# Fitting a nanobody to a phage thioredoxin

How does a binder grip a surface where much of the available chemistry is backbone? That is the problem posed by this site on TrxA, a protein of the thiol-disulfide isomerase and thioredoxin family from an uncultured Caudovirales phage. Loops and short helical stretches present peptide groups among nonpolar side chains and an arginine, so both shape and polarity need matching.

All structures and binding effects here are computational predictions, with no experimental measurements behind them.

Target sequence: MNMKILKFSASWCGPCKMLSMTIKGIEDQIPYPVEEIDIDVNTEMAQKYSIRGVPTMVLVDGDKEVKRKVGAMTTPELKQFLSI

Starting nanobody: QVQLQESGGGLVQAGGSLRLSCTVSGRIFSTDSLGWFRQAAGKGREFVAAMIWGGSSTYHTDSVKGRFTISKDSAKNTMYLQMNSLKPEDTAVYYCAHSRDRAFRLDPDGYPNWGQGTQVTVSS

Structure prediction before any mutation:
């Protein structure tokens, strides 16, 4: 398994900062690496995953998308997304 | 379940200004997103600008940066779009939209709630 989380964000995005705080709050429980992708810098990745809003978290296994969630999450929502 | 009503559209000469209003009926949470879209004849709805209600986060599409400014009056539950240096290509029906998904949505499909629209016509 080569699972990781792609977190699409932007520097102007308040909800993206909220999500980062939630992630930091449980970072020792997260079973996958989290890769931050700024949609203004890496437009090719944003296009590849058809990102229509920020934040968007995409769980991938190698190149295969497993699931995604748009929007900031509470801690329970984030745990549910991660299945932890 | 908010309701949205746009106003302030009209006919204006190129180079002119208009201010659009979007009055929101119902409860708006600080994490809600509000946006302006526009639809020219025969085209889909195009993103113009968006904000998160409770903060200072705003975003404008490149073609309107420096000319259009999104803002709000929290006491009146009203979002504004100040449109300066108007061009004929800005002619469209302008819509406001609302979502509760705690995200900046740049696509129309991300907004479940829409106003009826207000026509802006810019003559040369």
């Amino acid at each position: 398994m080569n699972m990781k989380i792609l977190k699409f964000s932007a520097s102007w995005c308040g909800p993206c900062k909220m999500l980062s705080m939630t992630i930091k709050g449980i970072e020792d429980q997260i079973p996958y690496p989290v890769e931050e992708i700024d949609i203004d810098v890496n437009t090719e990745m944003a296009q590849k995953y058809s990102i229509r809003g920020v934040p968007t978290m995409v769980l991938v296994d190698g190149d295969k998308e497993v699931k995604r969630k748009v929007g900031a999450m509470t801690t329970p929502e984030l745990k549910q997304f991660l299945s932890i | 379940q908010v309701q949205l009503q746009e106003s302030g559209g009209g006919l204006v000469q190129a180079g002119g200004s208009l201010r659009l209003s979007c009055t929101v009926s119902g409860r708006i949470f600080s994490t809600d997103s509000l946006g302006w879209f526009r639809q020219a004849a025969g085209k889909g709805r195009e993103f113009v600008a968006a904000m998160i209600w409770g903060g200072s986060s705003t975003y404008h599409t490149d073609s309107v940066k420096g000319r259009f400014t999104i803002s709000k009056d929290s006491a009146k539950n009203t979002m504004y779009l100040q449109m300066n240096s108007l061009k004929p290509e800005d002619t469209a029906v302008y819509y406001c939209a609302h979502s509760r998904d705690r995200a900046f949505r740049l696509d129309p499909d991300g907004y479940p709630n829409w106003g009826q629209g207000t026509q802006v016509t810019v003559s040369s």

Numbering is sequential along each chain, rather than by an antibody scheme. In the starting model, the nanobody's CDR2 loop meets target Trp12, Gly14 and Pro15, while CDR3 spans Trp12, Arg52, Val54, Val70 and Ala72. Every substitution is in the nanobody, and each design is compared with the working design, the best so far.

## T58W, F104N and D107E

What happens when one substitution in CDR2 joins two in CDR3?

Result: The combination is predicted to be severely damaging, and no reliable pose emerges. Binder Phe104 originally packs against target Trp12, Cys13 and Pro15, a nonpolar patch that small, polar asparagine probably covers poorly. However, tryptophan also adds bulk where Thr58 only grazes Trp12, and glutamate lengthens the side chain paired with target Arg52.

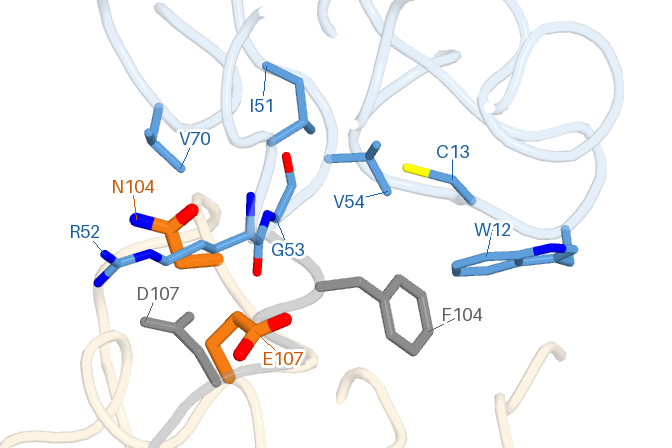
F104N and D107E laid onto the earlier pose near target Trp12, Arg52 and Val54, with old side chains gray, new ones orange and target residues blue. In every panel, a dashed line is a polar contact in that particular model; the text counts only contacts that most of the models share.

## T58P and D109S

Can CDR2 take a proline while CDR3 gives up a charge?

Result: This design comes out behind in the prediction, without a dependable pose. Serine cannot reproduce the salt bridge between binder Asp109 and target Arg52. Thr58 contributes little contact, but proline could distort its backbone, so either change may be responsible.

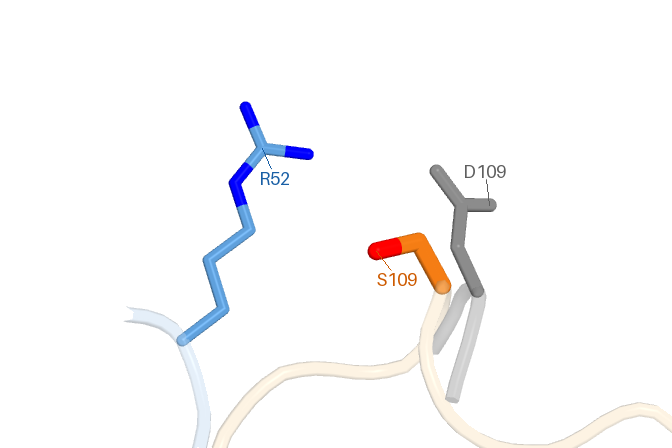
D109S beside target Arg52.

## D101T and R102Y

How does CDR3 fare with two charged residues made neutral?

Result: The pair is predicted to be advantageous and gives the new working design. Binder Thr101 packs against target Val70, which aspartate only brushed. Tyr102 gives up arginine's salt bridge to target Glu77 and its additional hydrogen bond to Ala72, but keeps the backbone-to-backbone bond with Ala72 and extends its packing to Pro15 and Met18. Better nonpolar coverage plausibly outweighs the lost polar contacts, though the credit is shared.

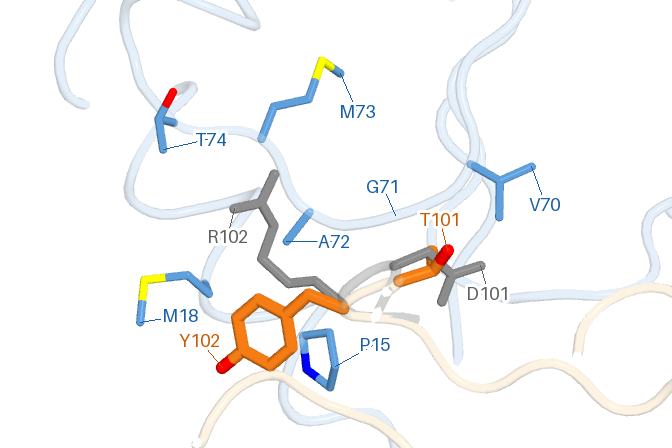
R102Y and D101T near target Pro15, Met18, Val70 and Ala72.

## S57G, Y102L and L106M

What do glycine in CDR2 and two aliphatic replacements in CDR3 do?

Result: The design falls far behind in the prediction. Gly57 loses serine's hydrogen bonds to the backbone of target Trp12 and Gly14, the pose shifts, and binder Thr101 leaves target Val70. Leu102 and Met106 retain their predecessors' partners, making the missing CDR2 anchor a reasonable suspect.

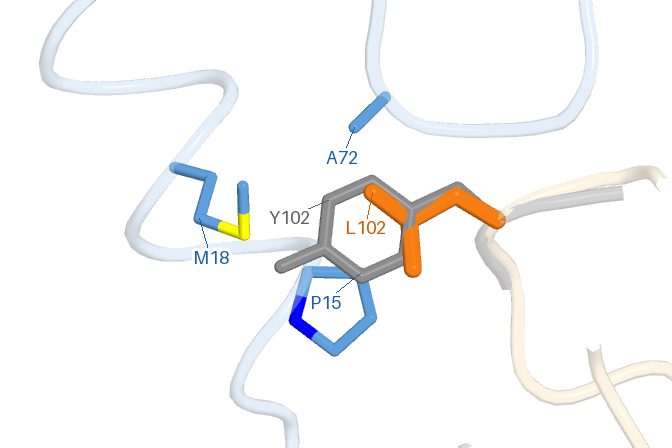
Y102L beside target Pro15, Met18 and Ala72.

## T101D, Y102R and D107I

What if the original charges return at 101 and 102 while 107 becomes isoleucine?

Result: The predicted damage is large. Binder Arg102 recovers the salt bridge to target Glu77 but abandons Pro15 and Met18, and Asp101 no longer packs on Val70. Ile107 rests against target Arg52 as aspartate did. The lost packing again suggests that nonpolar coverage matters, although isoleucine may add its own cost.

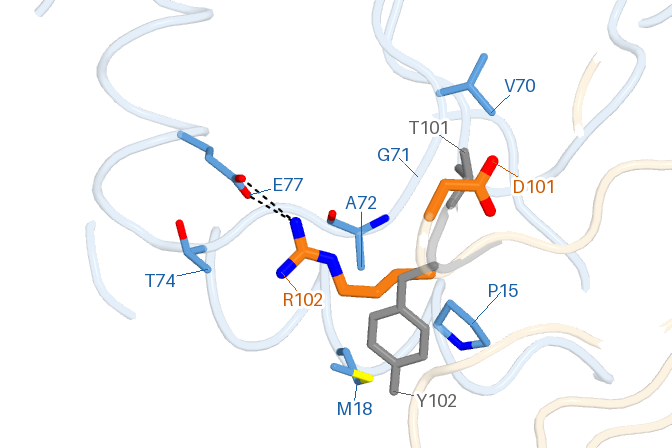
Y102R and T101D near target Pro15, Met18, Val70, Ala72 and Glu77.

## S57T, A103S and F104P

How do two small changes combine with a proline in CDR3?

Result: Together they are predicted to be highly damaging, leaving no trustworthy pose. Proline removes binder Phe104's aromatic ring and its backbone NH, potentially disrupting both the packing and the backbone bond with target Val54. Thr57 adds branching at a hydrogen-bonding position, and Ser103 brings a hydroxyl near target Pro15 and Val54.

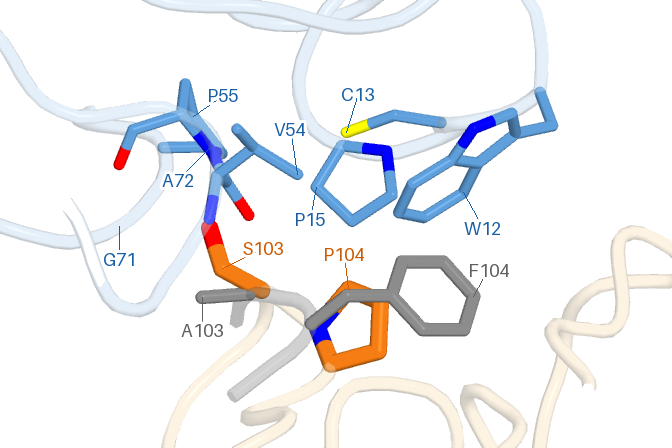
F104P and A103S laid onto the earlier pose near target Trp12, Pro15 and Val54.

## L34M and S57N

What follows from methionine in CDR1 and asparagine in CDR2?

Result: The pair is predicted to be tolerated, scarcely changing the outcome, and is not carried forward. Neither residue at binder position 34 makes steady target contact. Asn57 bonds to the backbone of target Trp12 but misses Gly14, and binder Thr101 loses its packing on Val70. These losses carry no evident net penalty.

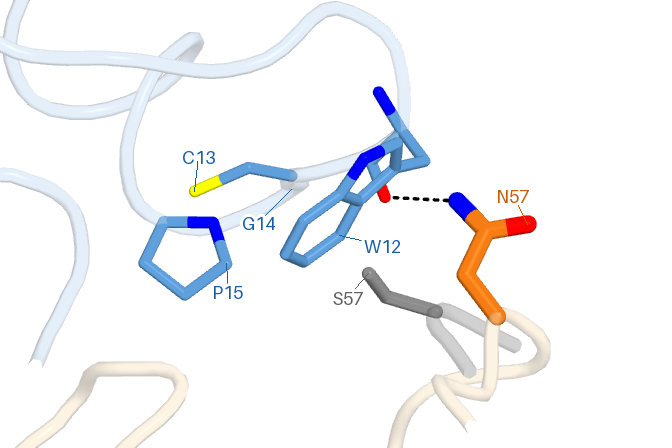
S57N beside target Trp12 and Gly14.

## S57N, T101S and P112D

How does Asn57 fare alongside two CDR3 substitutions?

Result: This design comes out ahead in the prediction and becomes the working design. Binder Asn57 now bonds to the backbone of both target Trp12 and Gly14, as serine did. Ser101 only skims target Val70 and Gly71, so close packing there seems dispensable, and position 112 has no steady contact before or after. The contacts do not explain the gain.

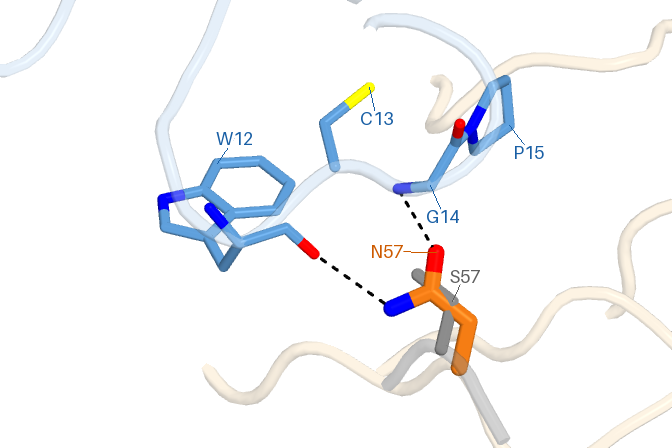
S57N against the target segment from Trp12 to Pro15.

## Y59L and F104L

Can leucine stand in for two aromatic residues?

Result: The prediction puts this design far behind. Binder Leu59 still touches target Trp12. Leu104 keeps Trp12 and the backbone bond with Val54, but loses phenylalanine's contacts with Cys13 and Pro15. Hydrophobicity alone appears insufficient: a broad ring may be needed at one or both positions.

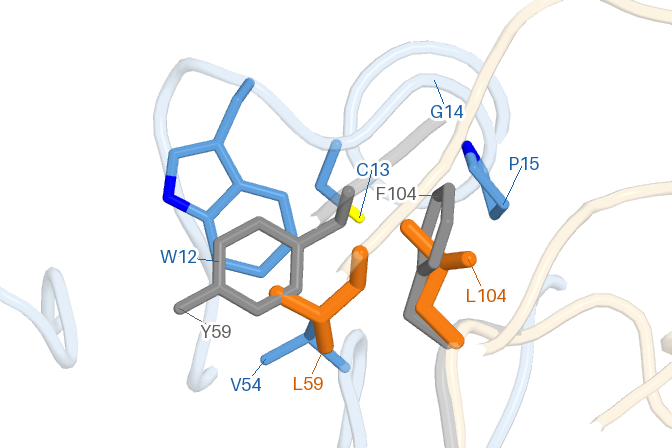
F104L and Y59L near target Trp12, Cys13, Pro15 and Val54.

## N57I and D107Y

What happens with isoleucine at 57 and tyrosine at 107?

Result: A heavily damaging effect is predicted. Isoleucine has no polar side-chain group to replace binder Asn57's bonds to target Trp12 and Gly14, and it makes only glancing contact with Trp12. Tyr107 continues to pack on target Arg52. The missing hydrogen bonds are the visible loss, though tyrosine's effect cannot be separated.

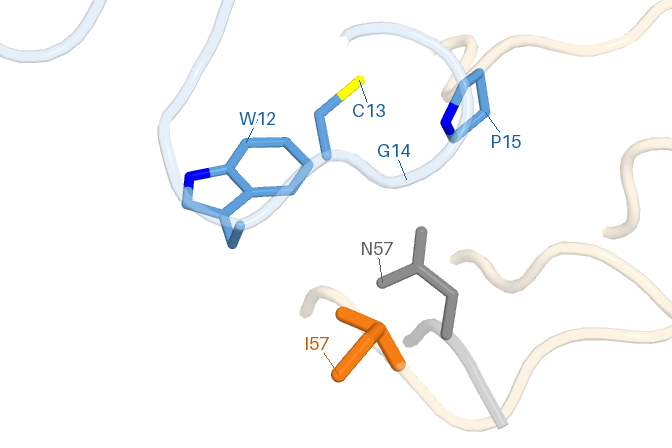
N57I beside target Trp12 and Gly14.

## Y59L, Y102S and D109N

How does the interface respond to replacing two tyrosines and an aspartate?

Result: The design comes out far behind, with no reliably predicted pose. Binder position 59 loses its ring against target Trp12, serine is probably too short to cover Pro15 and Met18 from position 102, and Asn109 lacks the charge for a salt bridge with Arg52. Any of these could contribute.

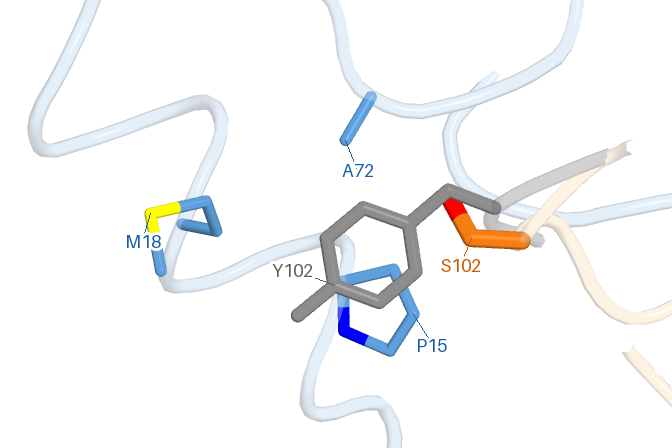
Y102S laid onto the earlier pose near target Pro15, Met18 and Ala72.

## I52M, Y102H and F104Y

What if all three binder residues packing on target Pro15 change?

Result: This is predicted to be very damaging, and the pose becomes uncertain. Methionine is more flexible than Ile52, histidine is smaller than Tyr102, and tyrosine adds a hydroxyl to Phe104's ring. The patch may demand a close fit that even related side chains miss.

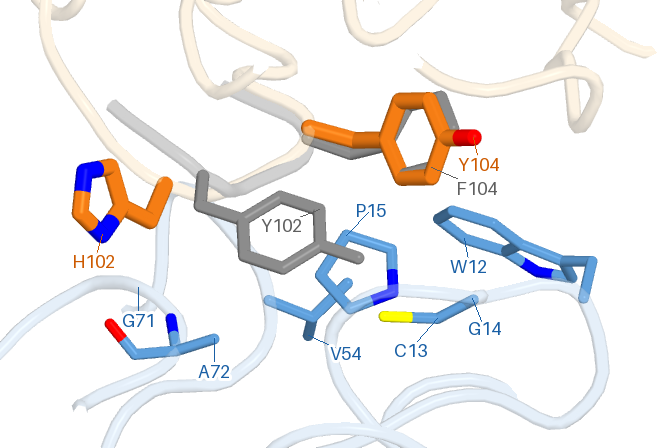
F104Y and Y102H near target Trp12, Pro15, Val54 and Ala72.

## I52V and Y102F

What is the effect of trimming a methyl group and a hydroxyl?

Result: Small as they are, the substitutions leave the design far behind in the prediction, with no credible pose. Binder Ile52 and Tyr102 both pack on target Pro15, so trimming them together might loosen the fit. Tyrosine's hydroxyl has no identified bonding partner, and the contacts do not explain a loss this large.

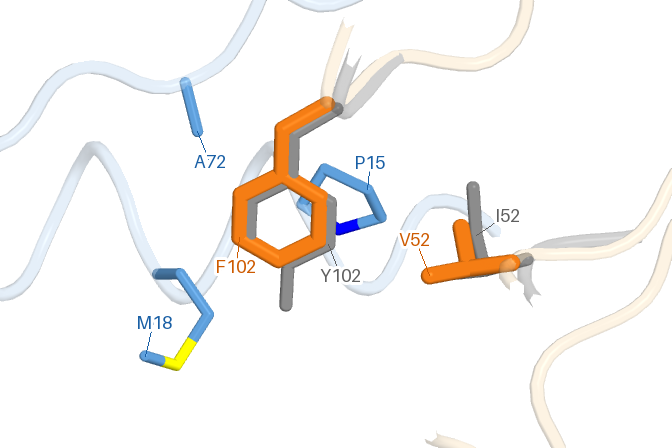
Y102F and I52V near target Pro15, Met18 and Ala72.

## I52V, N57Y and D107E

How does Val52 fare with tyrosine at 57 and glutamate at 107?

Result: The combination is predicted to be strongly damaging. Binder Val52 still packs on target Pro15, Glu107 stays against Arg52, and binder Arg105 gains a hydrogen bond to the backbone of Val70. But Tyr57 trades the bonds to target Trp12 and Gly14 for packing on Trp12, which suggests again that this position suits a compact polar residue.

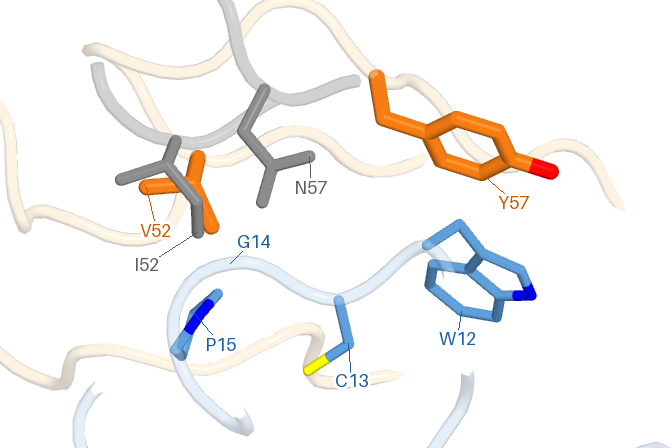
N57Y and I52V near target Trp12, Gly14 and Pro15.

## I52L, Y102L and D107L

What does leucine do at three interface positions?

Result: The design lands far behind in the prediction and has no dependable pose. Leucine moves the branch point at binder position 52, against target Pro15, and removes the ring at 102, against Pro15, Met18 and Ala72. It also replaces the acid beside target Arg52. Altered shape is a plausible cause, but no single position can be blamed.

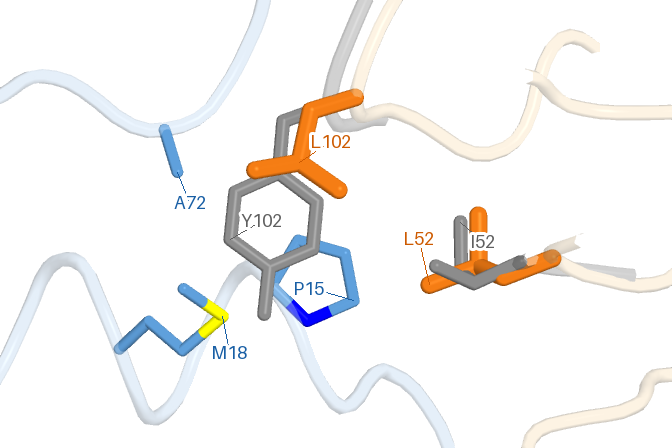
Y102L and I52L near target Pro15, Met18 and Ala72.

## N57S and Y59K

What happens when serine returns at 57 and lysine enters at 59?

Result: This pair comes out behind in the prediction. Binder Ser57 keeps the backbone contacts with target Trp12 and Gly14, and Lys59 still packs on Trp12. A flexible, charged chain may suit the indole less well than tyrosine does, although the return to serine could also matter.

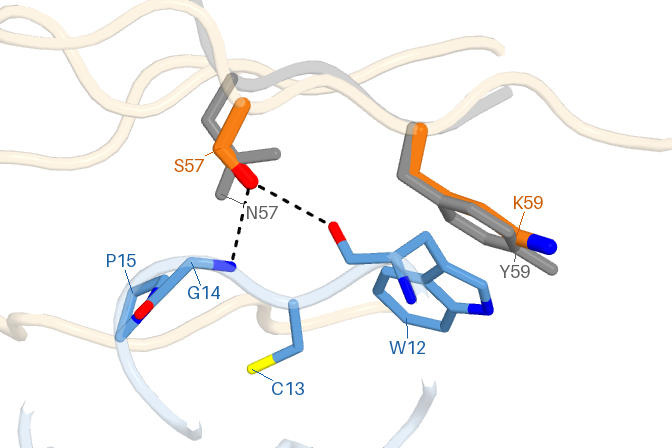
N57S and Y59K near target Trp12 and Gly14.

## L34M and D107F

How does methionine at 34 combine with phenylalanine at 107?

Result: The pair is predicted to be advantageous, and both substitutions enter the working design. Binder Met34 makes no steady target contact, while Phe107 packs on target Arg52. Asp107 formed a salt bridge there in the starting model, but only packs in the design being replaced.

A ring can lie favorably against arginine while binder Asp109 supplies the counter-charge. That remains an inference: Tyr107 appeared in a losing design, albeit with N57I, and Met34 could help indirectly.

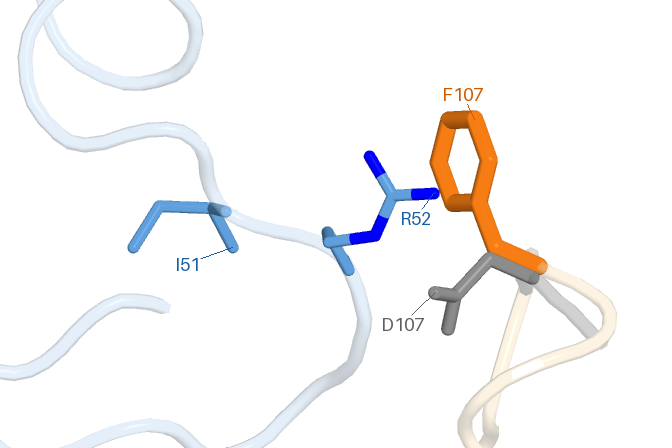
D107F beside target Ile51 and Arg52.

## A103Y and F107P

What follows from tyrosine at 103 and proline at 107?

Result: The predicted effect is severely damaging, with no reliable pose. Binder Ala103 sits lightly among target Pro15, Val54, Pro55, Val70 and Gly71, where tyrosine may not fit. Pro107 removes the ring against target Arg52 and could distort the neighboring backbone bond from binder Leu106.

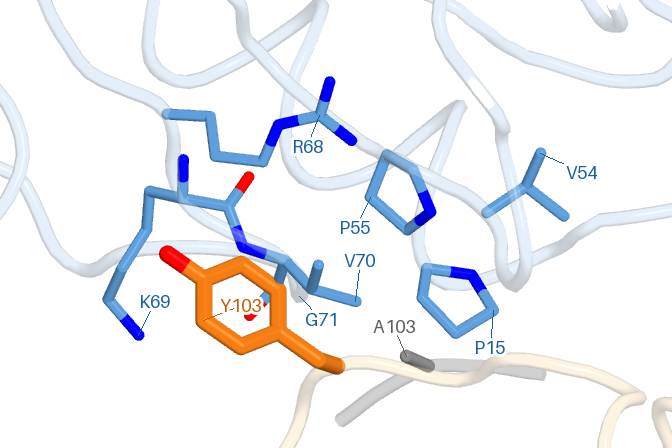
A103Y laid onto the earlier pose near target Val54, Pro55, Val70 and Gly71.

## The resulting nanobody

The best design overall carries L34M, S57N, D101S, R102Y, D107F and P112D. It comes out far ahead of the start in the prediction, with a confidently modelled interface.

Final sequence: QVQLQESGGGLVQAGGSLRLSCTVSGRIFSTDSMGWFRQAAGKGREFVAAMIWGGSNTYHTDSVKGRFTISKDSAKNTMYLQMNSLKPEDTAVYYCAHSRSYAFRLFPDGYDNWGQGTQVTVSS

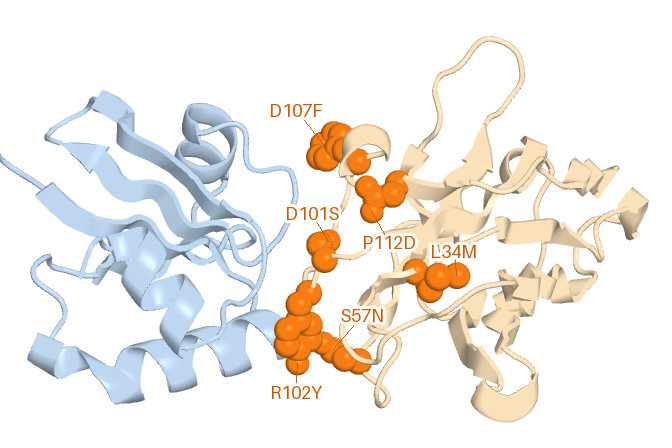
The final complex, with the target pale blue, the binder pale orange and side chains that differ from the start as orange spheres.

## What this target wants

The predictions favor well-fitted nonpolar coverage of target Trp12, Cys13, Pro15 and Met18, supplied by binder Ile52, Tyr59, Tyr102 and Phe104. They also favor a compact hydrogen-bonding residue, asparagine or serine, at binder position 57 for the backbone of target Trp12 and Gly14.

In CDR3, the favored arrangement pairs the backbones of binder Tyr102, Phe104 and Leu106 with target Ala72, Val54 and Arg52, respectively, while binder Arg105 packs on Val70. Target Arg52 gets both an aromatic neighbor, Phe107, and an acidic partner, Asp109.

Designs fare worse in the predictions when they replace the rings at 59, 102 or 104, alter Ile52 or Ala103, neutralize Asp109, put glycine or bulky residues at 57, or introduce proline at the interface. Because every substitution was tested alongside others, these are patterns across combinations, and the effect of each one alone remains uncertain.